User: The target is a DUF2489 domain-containing protein from Rhodanobacteraceae.

Target sequence: MTPEQEVARKKQLVSAAKALLSLQVGISVGCVRINRVLLQLALQGDERYRIFHQFNRATLGLPIGNERLLWAHPALLEHDAKLAKVEAEFRPKLLSACIAIIGEYG

Starting antibody Fv, numbered sequentially along each chain: VH: EVQLVQSGAEVKKPGESLKISCKGSGYTSTERGIGWVRQMPGKGLEWMGMILIDMNFIRYSPSFQGQVTISADKSITTAYLQWSSLKASDTAMYYCARFRVRGWAQFYDPWGQGTLVTVSS VL: DIVMTQTPLSSPVTLGQPASISCRSSQSLVNVAGITSLSWLQQRPGQPPRLLIYKVSNRASGVPDRFSGSGAGTDFTLKISRVEAEDVGVYYCMQTDVDNSTFGGGTKVEIK

Predicted starting complex, target first:
């Protein structure tokens, strides 16, 4: 990765963190975006960003984004309650991590 | 160097409104965070809340939620602390401080000079 | 709220001798990223707070090397290796979080 590519990827990471912090996107979608950029930076295993990976693991198998269109309505109601519970549990830590990203690289 | 300059001392009566300010200068970062801290006479420090000016992201201490309003005007890099109806117990020194992240840790540096608010009948 | 307990409340110290201030948190300050946002502040008489130490042990710019911080988890220490007259004041530990930050009760350092 060139220095120019690294700078561009860090800008993408800050942008994704800002979108999540400002609630421009939902928490689940925001975490997917952040994890994608972390993978491009080869940071998916870095402990500083672990919370985003932990959230994806905690929501594994829950209907997010377009996948929701494949689910029957009663199943969505049950899983949305579970998703909301996980989101509430993780929200303070996810937002704190976003603030750290923005403050460190912004 | 970032510097924070707060508005001058205030003498108020109970029931009056008040808005005090904290103006920052010297920022090189696009992210500007300000926290507010109360110090009652002869007492320690109490964190009241914070704002990220550029994102209008605001958080309050549970003890101060609903008691004060934190706001900002990013065009002049100024944060505000506001009461709709002052009480005598609001008599205190109020500090603003710049929120920072470095080495992935959060902290406040620098601190403003303080604004003394006196509320008495 | 995370409760920060400082000891001692008052630390009278002979000029040139060391001082040690303890801060204990009611829960671990290690976040999910393995980072501890623990700071030490100095407030000289009649002055605003001044940052001395951030991230447990990092000295802020312009802070003399006689100030050092250490600790982990729930137990933290500020040491002044040789107390000088200008070190008189109240010292606070602070855990910092955008959702809720809390201070210790303060430790008054004075020359005896």
């Amino acid at each position: 990765m060139t220095p120019e590519q690294e700078v561009a990827r860090k800008k993408q990471l800050v942008s994704a963190a800002k979108a999540l912090l400002s609630l421009q996107v939902g928490i689940s979608v925001g975490c997917v975006r952040i994890n994608r950029v972390l993978l491009q930076l080869a940071l998916q295993g870095d402990e500083r960003y672990r919370i985003f990976h932990q959230f994806n693991r905690a929501t594994l198998g829950l209907p997010i984004g377009n996948e929701r269109l494949l689910w029957a309505h009663p199943a969505l109601l049950e899983h949305d309650a579970k998703l909301a519970k996980v989101e509430a549990e993780f929200r303070p830590k996810l937002l704190s991590a976003c603030i750290a990203i923005i403050g460190e690289y912004g | 160097e970032v510097q924070l300059v707060q508005s001058g001392a205030e003498v108020k009566k109970p029931g009056e409104s008040l808005k005090i300010s904290c103006k920052g200068s010297g920022y090189t970062s696009t992210e500007r965070g300000i926290g507010w801290v109360r110090q009652m006479p002869g007492k320690g420090l109490e964190w009241m809340g914070m704002i990220l000016i550029d994102m209008n992201f605001i958080r309050y201490s549970p003890s101060f939620q609903g008691q004060v309003t934190i706001s900002a005007d990013k065009s002049i890099t100024t944060a505000y602390l506001q009461w709709s109806s002052l009480k005598a117990s609001d008599t205190a020194m109020y500090y603003c401080a710049r929120f920072r992240v470095r080495g992935w840790a959060q902290f406040y540096d620098p601190w403003g000079q303080g604004t003394l608010v006196t509320v008495s009948s | 709220d995370i409760v920060m307990t400082q000891t001692p409340l008052s630390s009278p110290v002979t000029l040139g001798q060391p001082a040690s201030i303890s801060c204990r948190s009611s829960q671990s300050l290690v976040n999910v990223a393995g980072i501890t946002s623990l700071s030490w502040l100095q407030q000289r008489p009649g002055q605003p707070p001044r940052l001395l130490i951030y991230k447990v042990s990092n000295r802020a710019s312009g802070v003399p090397d006689r100030f050092s911080g250490s600790g982990a988890g729930t137990d933290f220490t500020l040491k002044i290796s040789r107390v000088e007259a200008e070190d008189v004041g109240v010292y606070y530990c602070m855990q910092t979080d955008v959702d809720n930050s809390t201070f210790g009760g303060g430790t008054k350092v004075e020359i005896k």

Expert: Every structure and binding effect described here is computed rather than measured.

User: What does heavy M55F do?

Expert: Heavy Met55, in CDR-H2, lies against target Lys18 and Leu21. The mutation is predicted to strengthen binding greatly, making this variant the incumbent. Phenylalanine keeps both contacts and adds target Ile102, probably filling this greasy helical patch better. Elsewhere, heavy Leu52 meets target Ile99, and light Val32 trades target Lys93 for packing and a backbone hydrogen bond with Arg50.

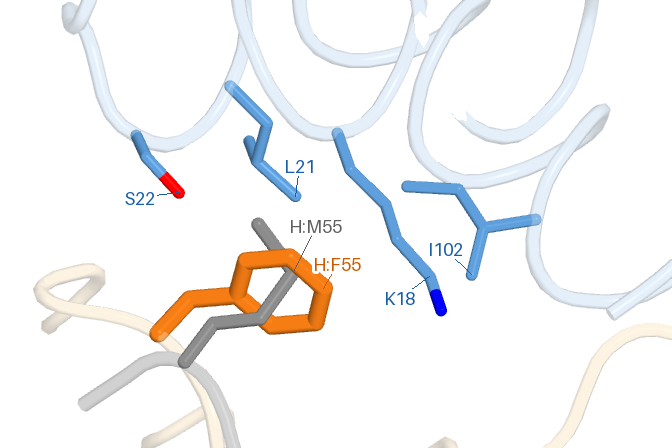
Heavy M55F, old side chain gray and new orange, with target Lys18, Leu21, Ser22 and Ile102 in blue. Dashes in these pictures mark polar contacts in a single prediction; a bond that most other predictions lack is treated as absent in the text.

User: What about heavy Q106H?

Expert: Heavy Gln106, in CDR-H3, hydrogen-bonds to target Ser96. The variant comes out far behind in the prediction. No reliable bound arrangement emerges, so contacts cannot explain the drop.

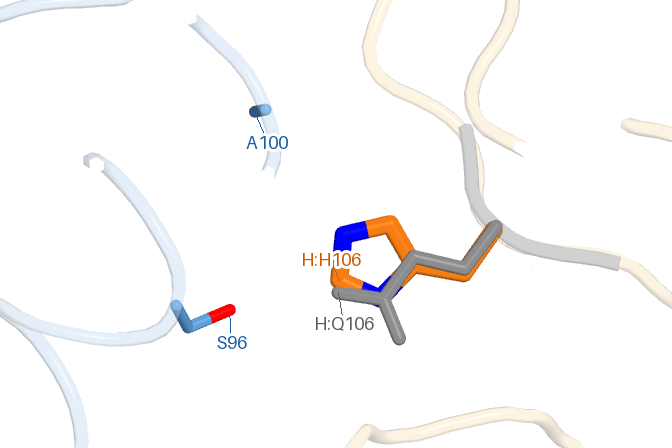
Heavy Q106H beside target Ser96 and Ala100.

User: And heavy G103R, in the same loop?

Expert: Heavy Gly103 hydrogen-bonds through its backbone to target Glu104. The predicted effect is strongly negative. That bond survives, but arginine gains no salt bridge, and heavy Phe55 shifts from target Ile102 to Ser22. The loop may need glycine's small size or flexibility.

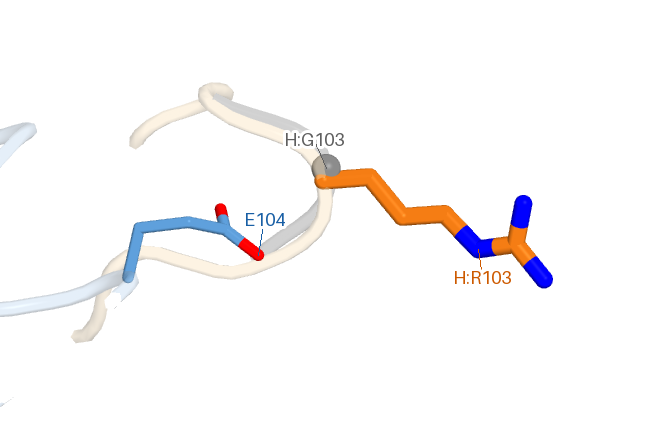
Heavy G103R with target Glu104.

User: How does light G34I fare?

Expert: Light Gly34, in CDR-L1, only grazes target Glu47 and Arg50. Isoleucine is predicted to diminish binding. It rests against Glu47, but light Val32 loses its hold on target Arg50 and Ile51, suggesting that the added bulk displaces the loop.

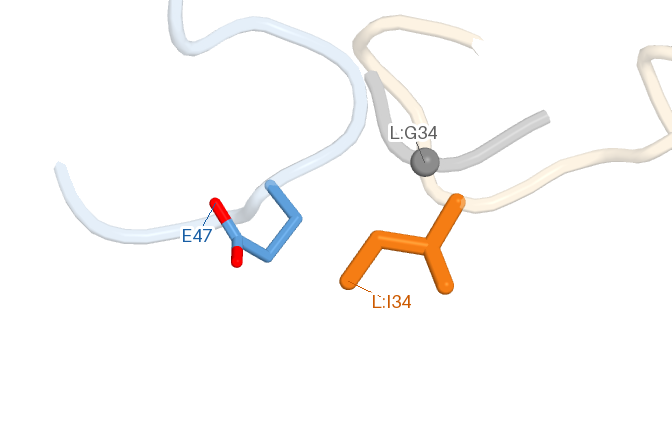
Light G34I next to target Glu47.

User: What happens with heavy Q106F?

Expert: This replaces the glutamine that hydrogen-bonds to target Ser96. The predicted effect is positive, and the variant becomes the incumbent. The ring gives up that bond and settles against target Ala100, so nonpolar packing seems more valuable here.

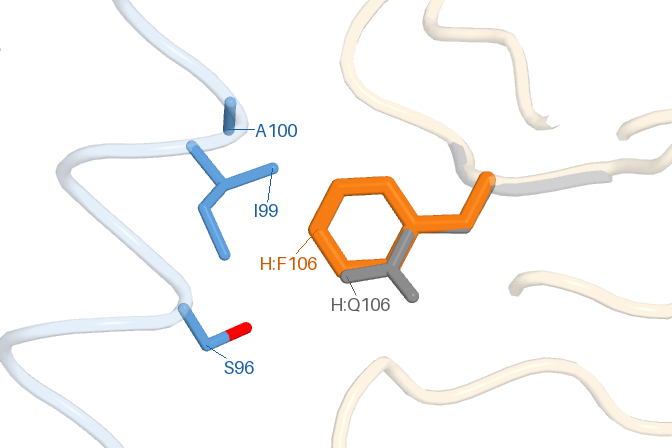
Heavy Q106F with target Ser96, Ile99 and Ala100.

User: What does heavy V101Y do on that background?

Expert: Heavy Val101, in CDR-H3, sits against target Ala100 and Gly103. Tyrosine is predicted to weaken binding sharply. It keeps only the Gly103 contact. Despite some gains elsewhere, heavy Gly103 loses its bond to target Glu104, and heavy Phe99 leaves target Ile99. The ring is probably too large for such a close approach to the helix.

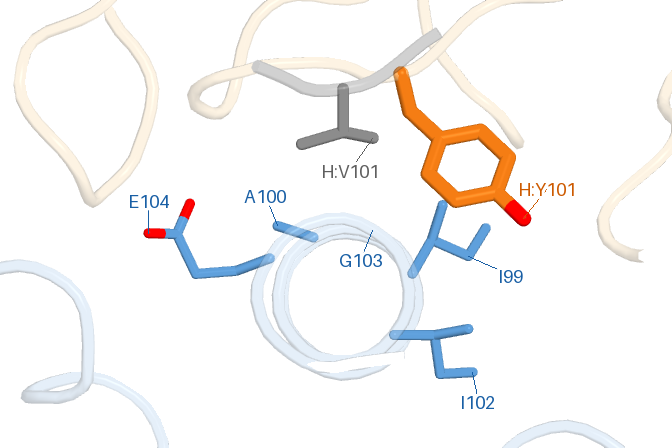
Heavy V101Y among target Ile99, Ala100, Gly103 and Glu104.

User: And heavy V101R?

Expert: Arginine replaces the same valine over target Ala100 and Gly103, and comes out far behind in the prediction. It touches target Ile99 and Gly103, but heavy Phe57 and Phe99 both lose Ile99, and the heavy Gly103 bond breaks again. Both replacements suggest that bulk here disrupts neighboring contacts.

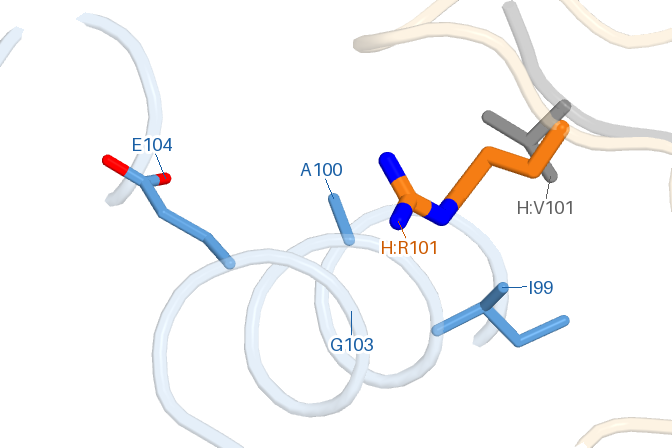
Heavy V101R, the old binder overlaid on the new pose, with target Ile99, Ala100, Gly103 and Glu104.

User: What about heavy F106Y?

Expert: Heavy Phe106 rests on target Ala100. Adding a hydroxyl is predicted to diminish binding. Tyrosine retains Ala100 and hydrogen-bonds to the backbone of target Ser96, but that bond may not repay the cost of stripping water from the hydroxyl.

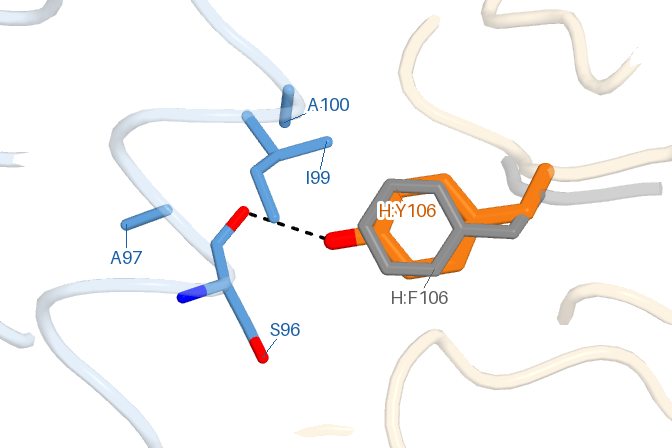
Heavy F106Y near target Ser96, Ala97, Ile99 and Ala100.

User: How does heavy T30S compare?

Expert: Heavy Thr30, in CDR-H1, has no consistent contact with the target. The predicted effect is neutral, so the incumbent stays. Serine merely brushes target Lys18, which suggests a peripheral position.

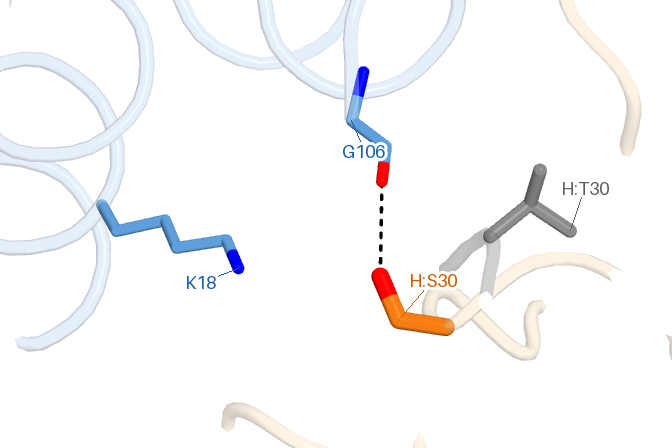
Heavy T30S with target Lys18 and Gly106.

User: What does light A33D do?

Expert: Light Ala33, in CDR-L1, touches target Arg48. The mutation is predicted to weaken binding. Aspartate forms a salt bridge with target Arg50 but also presses against Glu47, while light Val32 trades target Ile51 for Arg48. Repulsion between the two acids plausibly outweighs the bridge.

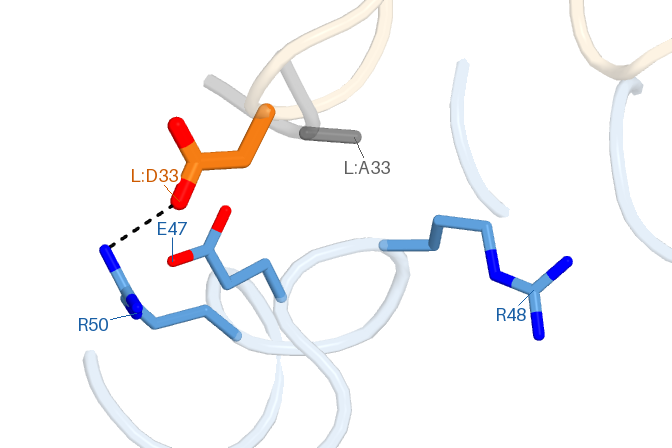
Light A33D beside target Glu47, Arg48 and Arg50.

User: And heavy F99W?

Expert: Heavy Phe99, in CDR-H3, leans on target Ile99. The predicted effect is negative. Tryptophan keeps that contact, while light Val98 reaches target Ser96 and heavy Arg59 nears the like-charged target Arg91. The larger ring may shift the fit unfavorably, though the contacts offer no firm explanation.

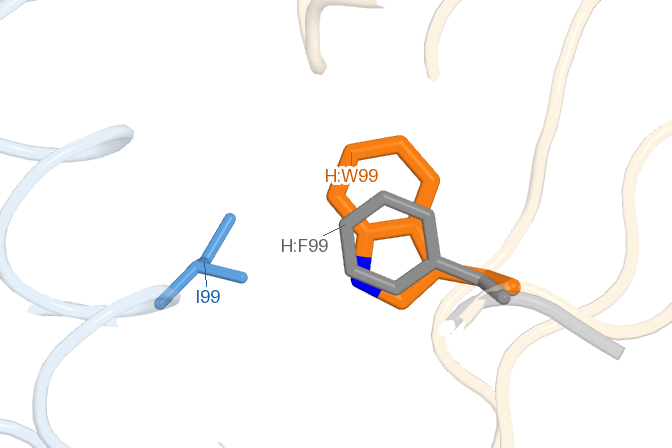
Heavy F99W against target Ile99.

User: What happens with heavy W104R?

Expert: Heavy Trp104, in CDR-H3, nestles among target Arg48, Tyr49, Ala100, Ile101, Glu104 and Tyr105, with a backbone hydrogen bond to Glu104. Arginine is predicted to diminish binding severely. The complex has no dependable modelled pose, and a likely reason is that a flexible, charged chain cannot replace the broad ring in this pocket.

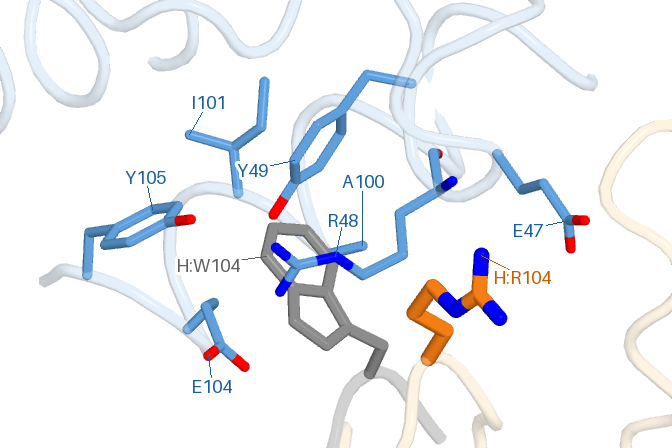
Heavy W104R amid target Arg48, Tyr49, Ala100, Ile101, Glu104 and Tyr105.

User: How about light V32T?

Expert: Light Val32, in CDR-L1, contacts target Arg50 and Ile51, and its backbone hydrogen-bonds to Arg50. Predicted binding is essentially unchanged, and valine stays. Threonine preserves all these interactions, presumably because it has a similar branched shape.

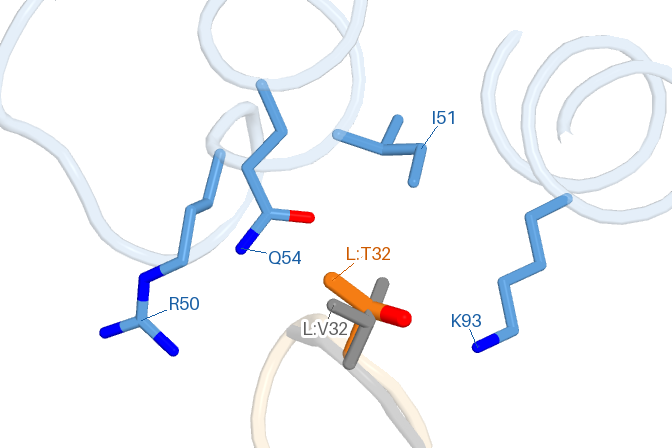
Light V32T with target Arg50, Ile51, Gln54 and Lys93.

User: What does heavy F106L do?

Expert: It removes the ring lying on target Ala100. This variant comes out behind in the prediction. Leucine finds no lasting contact, although heavy Val101 picks up target Glu104 and light Val98 picks up target Ser96. Hydrophobicity alone seems insufficient without phenylalanine's reach and flat face.

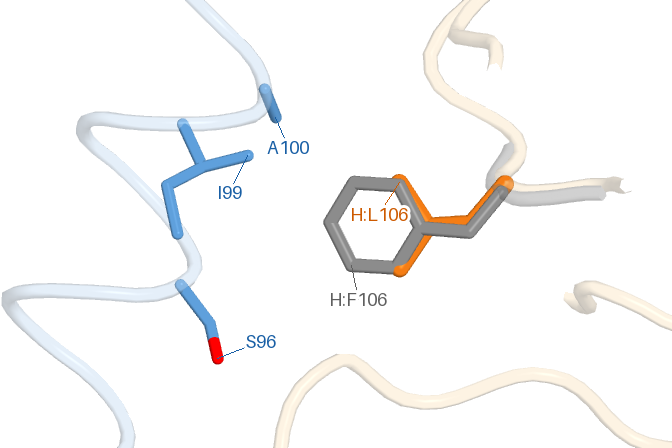
Heavy F106L near target Ser96, Ile99 and Ala100.

User: And light V98E?

Expert: Light Val98, in CDR-L3, touches target Ile99. The variant comes out about level in the prediction and is not kept. Glutamate lies against target Pro92 and Lys93 instead, while heavy Phe106 gains target Ser96 and Ile99, perhaps offsetting the lost contact.

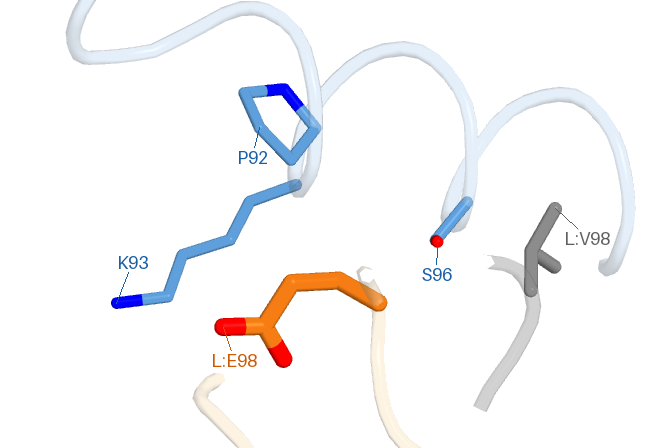
Light V98E, the old binder overlaid on the new pose, with target Pro92, Lys93 and Ser96.

User: How does light D97G fare?

Expert: Light Asp97, also in CDR-L3, skims target Ser96. The predicted effect is neutral, leaving the incumbent in place. Glycine makes no stable contact, light Val98 gains target Ser96, and heavy Arg59 approaches target Arg91. The aspartate apparently contributes little.

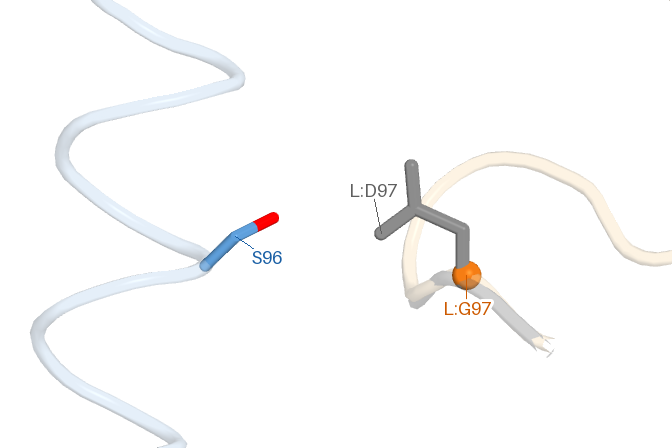
Light D97G beside target Ser96.

User: Which design is best overall, and what does this target want?

Expert: The best carries heavy M55F and Q106F, and comes out far ahead of the start in the prediction, with a confidently modelled interface.

Its sequence: VH: EVQLVQSGAEVKKPGESLKISCKGSGYTSTERGIGWVRQMPGKGLEWMGMILIDFNFIRYSPSFQGQVTISADKSITTAYLQWSSLKASDTAMYYCARFRVRGWAFFYDPWGQGTLVTVSS VL: DIVMTQTPLSSPVTLGQPASISCRSSQSLVNVAGITSLSWLQQRPGQPPRLLIYKVSNRASGVPDRFSGSGAGTDFTLKISRVEAEDVGVYYCMQTDVDNSTFGGGTKVEIK

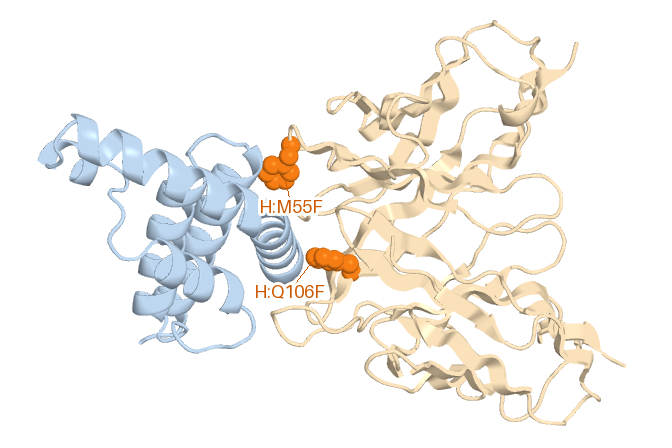
The whole final complex, target pale blue and binder pale orange, with heavy M55F and Q106F as orange spheres.

The predictions favor closely fitted nonpolar side chains on the target's helices. Heavy Phe55 covers target Lys18, Leu21 and Ile102, heavy Leu52, Phe57 and Phe99 gather around target Ile99, and heavy Trp104 spans the gap between target Tyr49 and the helix bearing Glu104. At heavy 106, phenylalanine is preferred to glutamine, histidine, tyrosine or leucine.

They also favor small residues where the loops approach closely: heavy Val101 and Gly103, and light Ala33 and Gly34. Light 32 accepts valine or threonine, while heavy 30 and light 97 and 98 tolerate the mutations tried. For predicted binding, avoid enlarging the small residues or heavy Phe99, exchanging heavy Trp104 for a charged chain, or placing an acid beside target Glu47.